# Designing a minibinder for an HsdR N-terminal domain

How do you cover a greasy patch when there are carboxylates right beside it? This site offers tryptophan, leucine, isoleucine and proline side chains next to an acidic loop. A binder has to fit the nonpolar surface without stripping water from charged groups and leaving them unpaired.

The target is a type I restriction enzyme HsdR N-terminal domain-containing protein from a Saprospiraceae bacterium, possibly just one domain of it. Every structure and binding outcome here is a computational prediction, and none comes from an assay.

Target sequence: MRPLKVHLISFHGFLQTRKQDQKTTIWDPVRRKYVVLTPEEWVRQLLVQYLIQSCHISRNRIAIEKQFSLYGQVRRFDLMLIDDSFKPWLLAECKEPDTPIDQPVFDQVFQYNLHFQVPYCLVTNGNQAYLLQFQHLQDEELSPTYSFVQEFPVQSG

Starting binder, 67 residues: MDLKPLLVLPYESKSGRKKILFVFEDENGKAFAVVYDPKTKEVIPFEEEIPKEIFLEAVLKYLKENQ

A model of the two together, with the target as the first chain:
């Protein structure tokens, strides 16, 4: 297992938090509102800033905590990236900071992506980050597999 | 090393254990994250370059001052 080369805590300075009604809230530039800050949301917002600031992903190509209808079945996702044709190409799962990311997590992500069939899945707890690149998702003869990628994919111009 | 708290976030982990996420800033503006377990009184830092005792002292100072 080779991790994605990123240091997510270095993006903490881009986060905008404030106190609201005895709760800490955090600005979400994707959903364009303050949301309640939880440990998972803190991780998600670090990831959002990494995607915007270092990966140069437009916030308009990021979707957070929405539903996707597939074959008449509703599937929820944590974070999704869409390409220039509005086609999903990456799913991300954000875990709480003290949740270890290991083989059982990758097995769950693999099963999960059988429904969405996107080429990339990212999983992070804010400290660890892994990027899985899938092969053979729509192959008639070969079973789906994945490999670990250490660098975020460069966008085509 | 002087560590200034930027974020203190109590939460309940998936196992039902109460934890606190701390984010500290050093004199140079660098951020450090640690998870504190009030039951064991131990810290789990995201980075291992800095001794745990430094983070634990900062956590305990914060908790004493904010009781």
């Amino acid at each position: 297992m080779r991790p994605l080369k990123v240091h997510l805590i270095s993006f903490h300075g881009f986060l905008q938090t404030r106190k609201q009604d005895q709760k800490t809230t955090i600005w979400d530039p994707v959903r364009r509102k303050y949301v309640v800050l939880t440990p998972e949301e803190w991780v998600r917002q670090l990831l959002v800033q990494y995607l915007i600031q270092s990966c140069h992903i437009s916030r308009n190509r990021i979707a957070i905590e929405k539903q996707f209808s597939l074959y008449g079945q509703v599937r929820r996702f944590d974070l999704m990236l869409i390409d220039d044709s509005f086609k999903p190409w990456l799913l991300a799962e954000c875990k709480e900071p003290d949740t270890p990311i290991d083989q059982p997590v990758f097995d769950q992500v693999f099963q999960y992506n059988l429904h969405f069939q996107v080429p990339y899945c990212l999983v992070t707890n804010g400290n660890q980050a892994y990027l899985l690149q899938f092969q053979h998702l729509q192959d008639e003869e070969l079973s789906p597999t994945y490999s670990f990628v250490q660098e975020f994919p460069v966008q085509s111009g | 090393m002087d560590l200034k708290p930027l974020l203190v976030l109590p939460y309940e982990s998936k196992s039902g254990r109460k934890k606190i996420l701390f984010v500290f800033e050093d004199e140079n503006g660098k951020a450090f994250a640690v998870v504190y377990d009030p039951k064991t009184k131990e810290v789990i830092p995201f980075e291992e370059e800095i001794p745990k005792e430094i983070f634990l002292e900062a956590v305990l100072k914060y908790l004493k001052e904010n009781q």

The target presents Ile9, His12, Pro39 and Trp42 on helices, while its loops supply Leu37, Thr38, Glu96 through Thr99, and Asn125 through Gly126 to Asn127. The binder meets them mainly with its strands. Its Leu7, Leu21, Val23, Ala33 and loop residue Phe46 surround the target's Trp42, while its Tyr11 and Lys19 make polar contacts with the target's Asp98.

Each mutant is compared with the parent, meaning the best design so far.

## 1. L7V and Y11I

Per the model, L7V with Y11I probably lowers affinity. On the first strand, Leu7 rests against the target's His12, Leu37 and Trp42, but the shorter valine only grazes His12. Ile11 keeps the contact with target Pro39 and adds Leu37, yet has no hydroxyl to hydrogen-bond with Asp98. The binder shifts, and its Lys19 loses the salt bridge to Asp98. New contacts elsewhere apparently don't compensate, so the parent stays.

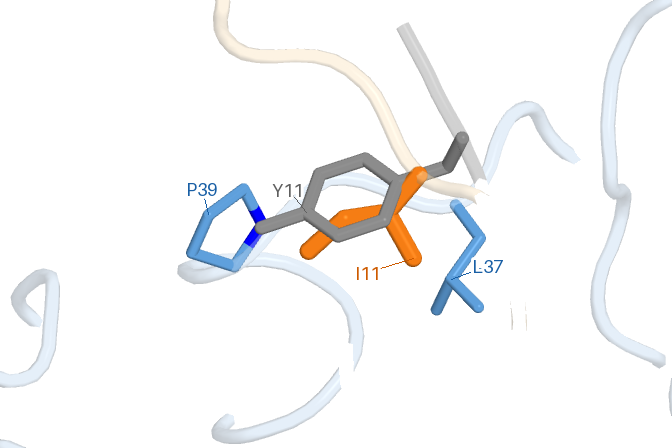
Y11I near target Leu37 and Pro39, with the old binder laid onto the new pose, the old side chain gray, the new one orange and target residues blue. Each close-up shows one of several predicted models, with close polar atoms joined by dashes; the description keeps to bonds found in a majority of the models.

## 2. V34A and E47L

When V34A and E47L go into the parent, predicted binding improves. Position 34, on the third strand, has no lasting target contact either way. In the loop, Glu47 hydrogen-bonds to the target's His7, whereas Leu47 lies against that ring and makes a backbone hydrogen bond to Asn127. The binder's Val35 also reaches target Pro97. An exposed hydrogen bond competes with water, so trading it for packing may pay, though neither mutation is tested alone. Both carry forward.

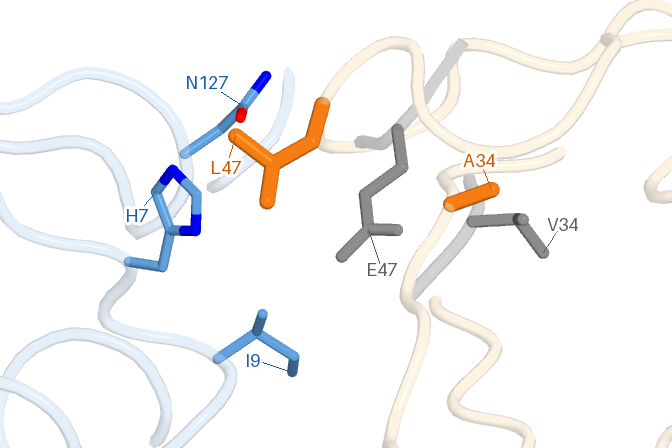
E47L and V34A, with target His7, Ile9 and Asn127.

## 3. L7I and L9Y

The way I see it, L7I with L9Y is a large loss for predicted binding. The model can't place this mutant reliably, so there are no new contacts to read. In the parent, the two leucines cover target His12, Trp42 and the stretch from Leu37 to Pro39. Isoleucine branches closer to the backbone and tyrosine is much bigger, so either could spoil the fit. Neither is kept.

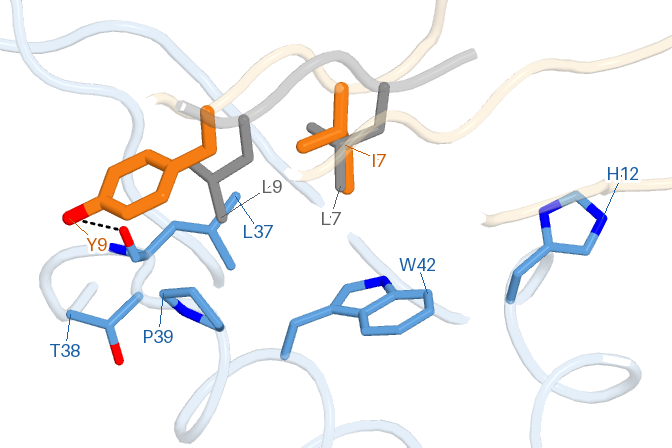
L9Y and L7I, with target His12, Leu37, Thr38, Pro39 and Trp42.

## 4. P10T, L21I and F46Y

What P10T, L21I and F46Y do, basically, is cut predicted binding sharply. Position 10 stays off the target, and Ile21 on the second strand keeps target Trp42 and Pro97 while adding Pro39. The conspicuous change is at 46: phenylalanine nestles among the target's Trp42, Pro97, Gly126 and Asn127, while tyrosine holds none of them steadily. Perhaps there is no room for a hydroxyl, although the other mutations may contribute. The parent stands.

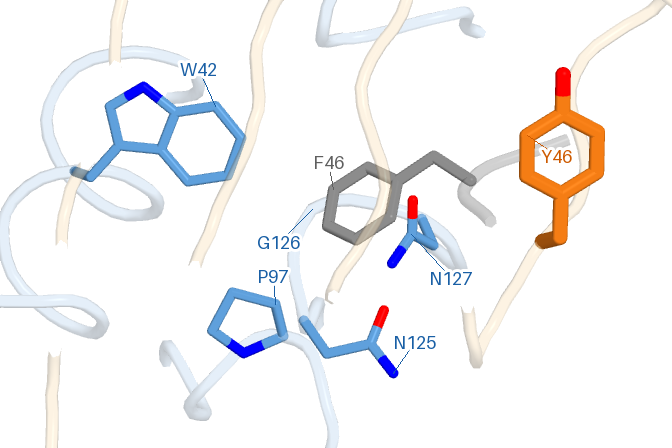
F46Y, with target Trp42, Pro97, Asn125, Gly126 and Asn127.

## 5. L9R and Y11I

The model says L9R with Y11I probably lowers affinity a great deal, and it finds no dependable binding arrangement. Arginine puts a long, charged chain where leucine meets the target's Leu37, Thr38 and Pro39. Isoleucine again removes the hydrogen-bonding group that serves target Asp98. Either could be responsible, and both are dropped.

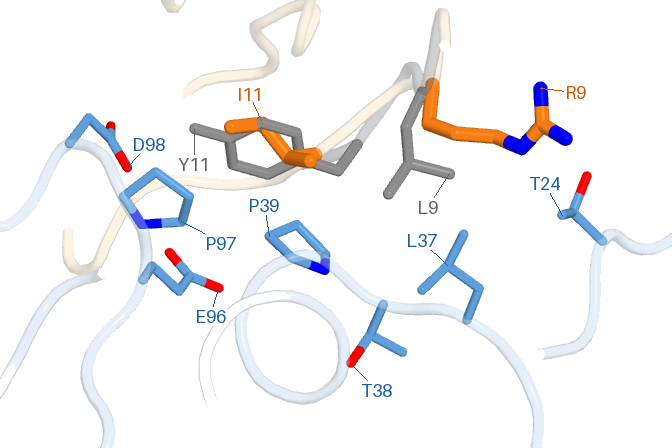
Y11I and L9R laid onto the parent's pose, with target Thr24, Leu37, Thr38, Pro39, Glu96, Pro97 and Asp98.

## 6. S13K and I44L

With S13K and I44L in the parent, computed binding improves. Ser13, on the first strand, hardly reaches the acidic loop. Lysine forms salt bridges with the target's Glu96 and Asp98 and hydrogen-bonds to Thr99. On the fourth strand, Leu44 leans against Asp98 where isoleucine had no stable contact, and the binder's Tyr11 picks up Glu96. A flexible cation suits neighbouring carboxylates, so I suspect the lysine, but the credit belongs to the pair. This is the new parent.

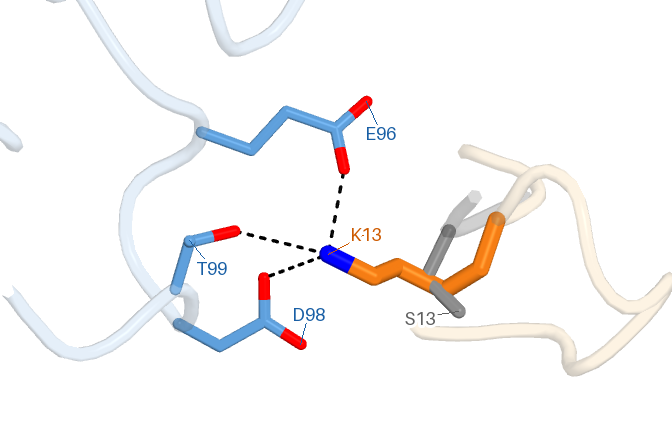
S13K, with target Glu96, Asp98 and Thr99.

## 7. L6M and V35I

I read L6M with V35I as a loss for modelled binding. Position 6 only brushes target His12 with either side chain. On the third strand, Val35 touches target Pro97 and Asp98, but the larger isoleucine keeps only Pro97. The binder's Tyr11 also loses Glu96, and its Lys13 loses the bond to Thr99. The extra bulk may nudge the acidic loop away from its partners. The parent stays.

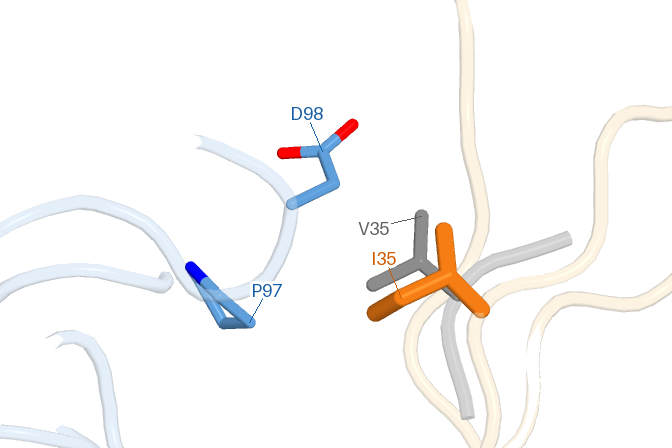
V35I, with target Pro97 and Asp98.

## 8. A31T and L47H

Basically, A31T and L47H leave predicted binding about where it was. Position 31, on the third strand, swaps target Ile9 for His12. Leu47 only skims His7 and Asn127 in this parent, while histidine settles against target His7 and Ile9. The binder's Phe46 reaches Ile9 too. This edge seems tolerant, but the added contact brings no clear benefit, so neither mutation is kept.

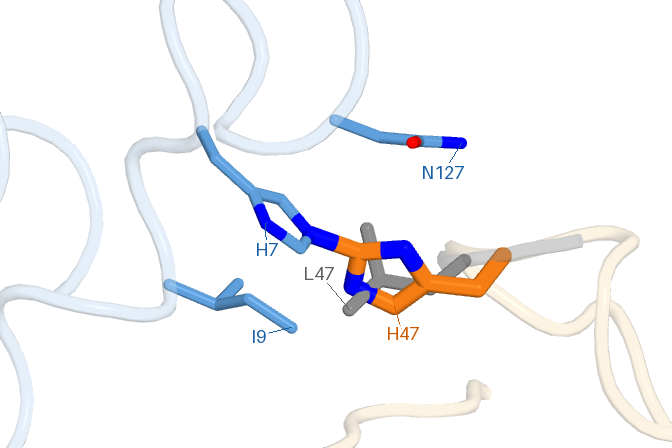
L47H, with target His7, Ile9 and Asn127.

## 9. K13S and L44F

According to the model, K13S with L44F probably lowers affinity. Returning to serine gives up the salt bridges to target Glu96 and Asp98 and the hydrogen bond to Thr99. Phe44 fails to hold leucine's contact with Asp98, and the binder's Tyr11 slips off Glu96. That supports the value of engaging the acidic loop, without separating the two positions. Lys13 and Leu44 remain.

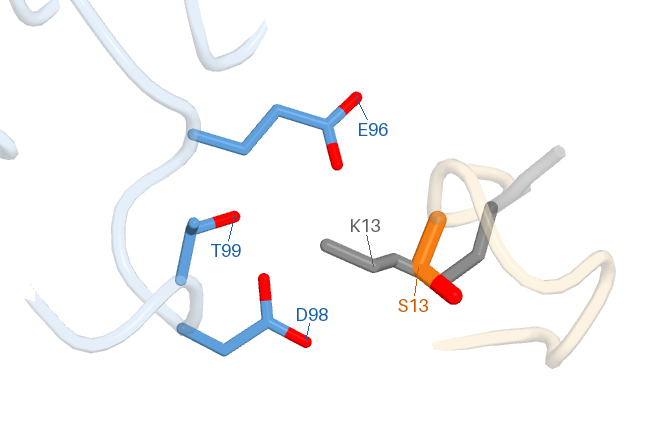
K13S, with target Glu96, Asp98 and Thr99.

## 10. L7V and F46H

When L7V and F46H are introduced, predicted binding declines steeply, and no trustworthy pose emerges. Both original residues touch the target's Trp42. Valine has less reach than leucine, and histidine is smaller and more polar than phenylalanine, so the pair plausibly weakens the nonpolar core from two sides. The parent is unchanged.

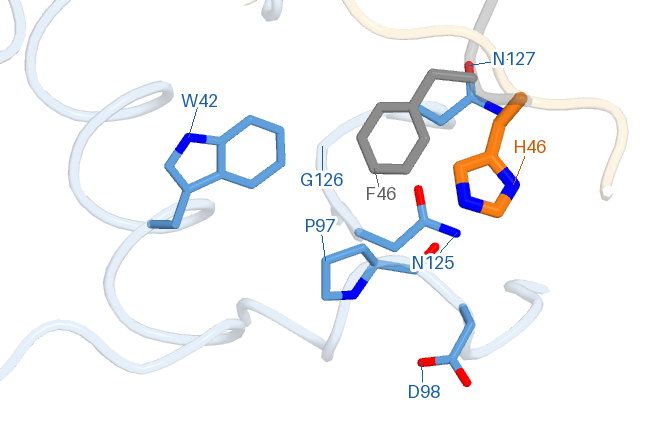
F46H laid onto the parent's pose, with target Trp42, Pro97, Asp98, Asn125, Gly126 and Asn127.

## 11. L21Y, L44F and L47A

To my eye, L21Y, L44F and L47A are a major loss for predicted binding. Tyr21 looks good locally, keeping target Trp42 and Pro97 while adding Pro39 and a hydrogen bond to Trp42. But Phe44 only grazes Asp98, and Ala47 gives up leucine's faint contacts. Elsewhere, the binder's Leu7 loses His12, Tyr11 loses Glu96, and Lys13 no longer lies against Asp98. The larger rings may disturb how the sheet sits. None carries forward.

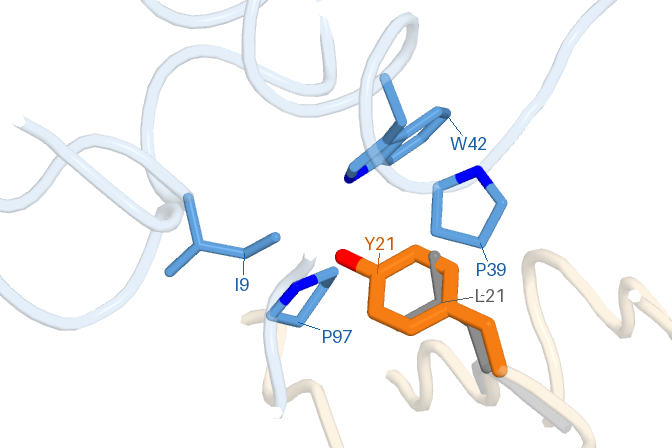
L21Y, with target Ile9, Pro39, Trp42 and Pro97.

## 12. L7M and Y11G

The net effect of L7M with Y11G is to reduce computed binding heavily. Methionine keeps leucine's target partners, His12, Leu37 and Trp42. Glycine, however, loses the hydrogen bond to Asp98 and hardly meets Pro39 or Glu96. The binder's Glu12 gains contacts nearby, but its Lys13 loses the Glu96 salt bridge. The missing ring seems the likelier cause, especially as glycine also tends to destabilize strands. The parent stays.

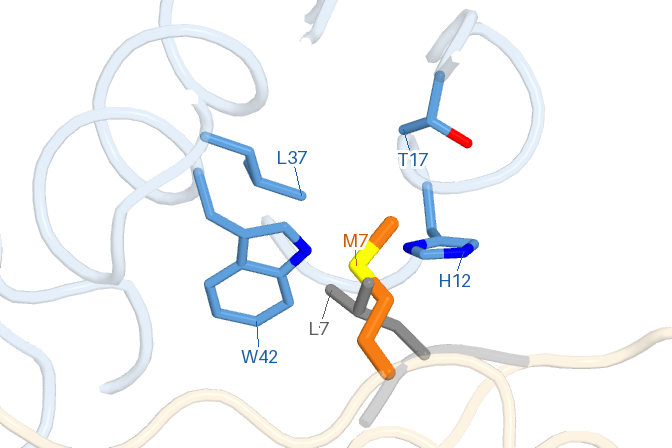
L7M, with target His12, Thr17, Leu37 and Trp42.

## 13. K13Y and L21M

Going by the model, K13Y with L21M probably lowers affinity substantially. Tyr13 rests on target Glu96 but, being neutral, cannot replace lysine's salt bridges. Met21 keeps target Trp42 and Pro97 and adds Pro39, while the binder's Tyr11 loses its bond to Asp98. Each replacement for Leu21 has now reached Pro39 in a much poorer mutant, so that contact is no guarantee of progress. Both mutations are discarded.

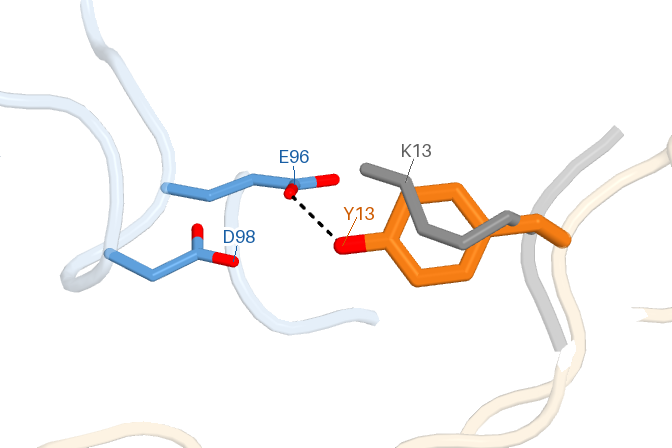
K13Y near target Glu96 and Asp98, with the old binder laid onto the new pose.

## 14. A31V, V35N and L44I

Put A31V, V35N and L44I into the parent, and modelled binding declines. Val31 touches target Ile9 just as alanine does. The polar Asn35 makes only glancing contact with Pro97 and Asp98, and Ile44 lets go of Asp98. The binder's Leu7 also loses Trp42, and Tyr11 loses its hydrogen bond. Taken with V35I, this suggests position 35 cares about both size and polarity. The parent holds.

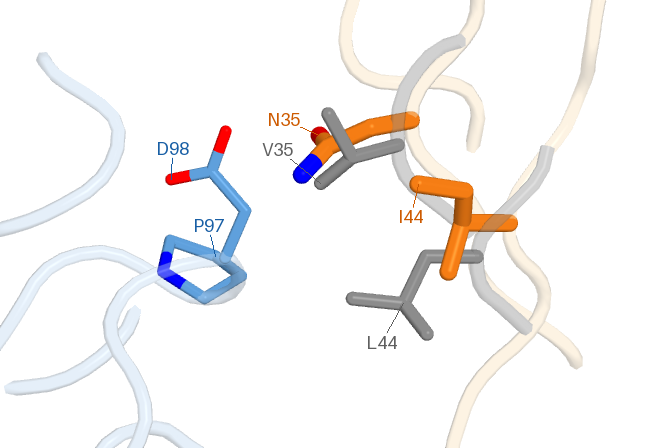
V35N and L44I, with target Pro97 and Asp98.

## 15. F32R, P38V and K39E

As I see it, F32R, P38V and K39E are a gain for predicted binding. Position 32, on the third strand, only brushes target Ile9 before and after, and loop positions 38 and 39 make no lasting target contact. Elsewhere, the binder's Tyr11 adds packing with Asp98 and Ala31 reaches His12, while Ala33 loses Trp42. These contacts don't really explain the gain, which could be an indirect effect on the binder's fold. All three carry forward.

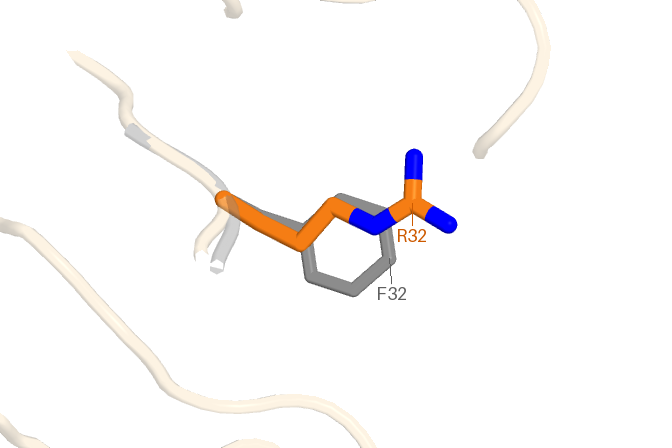
F32R, with no target residue close enough to be drawn.

## 16. L6F and Y11E

What L6F and Y11E do is reduce predicted binding. Phe6 makes fuller contact with target His12 than leucine does. Glu11 keeps target Pro39 but loses the bond to Asp98 and brings a negative charge close to Glu96. The binder's Leu7 also comes off Trp42, although Ala33 regains it. Repulsion plausibly adds to the cost of removing tyrosine. Neither mutation is kept.

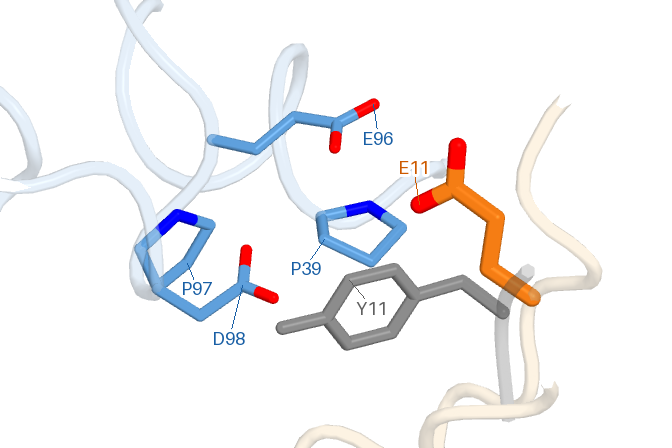
Y11E, with target Pro39, Glu96, Pro97 and Asp98.

## 17. L9P, K13N and K19N

Per the model, L9P, K13N and K19N probably lower affinity by a wide margin. Proline, a poor fit for strands, abandons target Leu37, Thr38 and Pro39 and merely grazes Thr24. Asn13 has no stable contact, and Asn19 on the second strand offers Asp98 a hydrogen bond in place of a salt bridge. The binder shifts, and its Tyr11 leaves Glu96 and Asp98. Both nonpolar fit and charge pairing appear to suffer, so the parent stays.

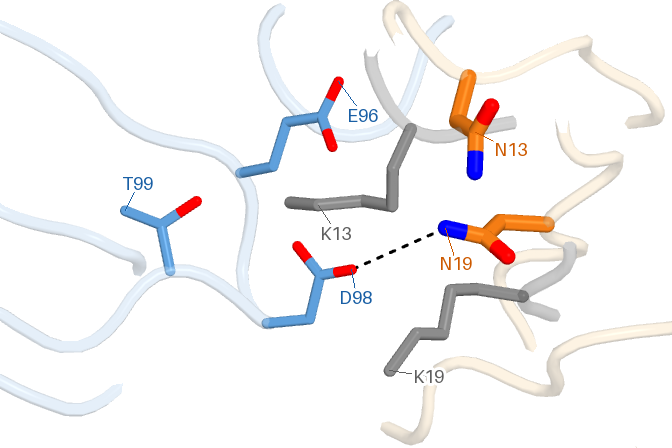
K13N and K19N, with target Glu96, Asp98 and Thr99.

## What this target wants

The best design is mutant 15, carrying S13K, F32R, V34A, P38V, K39E, I44L and E47L. It is predicted to bind far better than the starting design, with a confidently modelled interface.

Final sequence: MDLKPLLVLPYEKKSGRKKILFVFEDENGKARAAVYDVETKEVLPFLEEIPKEIFLEAVLKYLKENQ

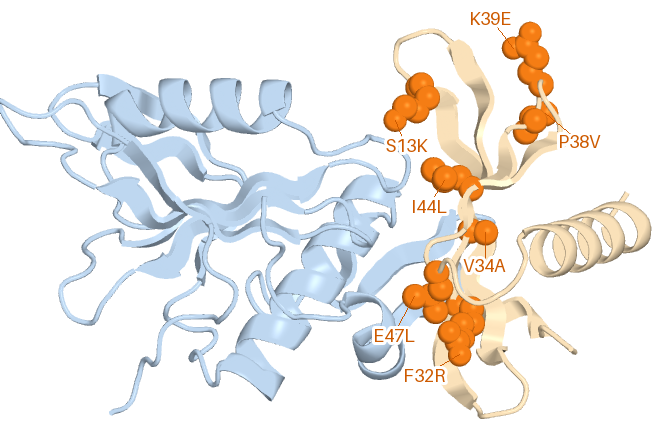
The whole final complex, with the target pale blue, the binder pale orange and side chains that differ from the start as orange spheres.

The predictions favor a close-fitting nonpolar face around the target's Trp42, built from the binder's Leu7, Leu21, Val23 and Phe46. Binder Leu9 covers the target's Leu37 to Pro39, and alanines at 31 and 33 meet its Ile9. Every mutant that alters 7, 9, 21 or 46 fares worse, even with similar side chains, though always alongside other mutations.

At the target's acidic loop, the predictions favor lysines at binder positions 13 and 19 for salt bridges, and tyrosine at 11 for both packing and a hydrogen bond to Asp98. Val35 and Leu44 provide compact nonpolar support. Positions 31 and 47 look more forgiving.

The model argues against an acid or a stripped-down side chain at 11, neutral replacements for the lysines, polar rings at 46, and extra bulk at 21, 35 or 44. Above all, it disfavors mutants that gain a local contact while loosening the hold on Trp42 or the acidic loop.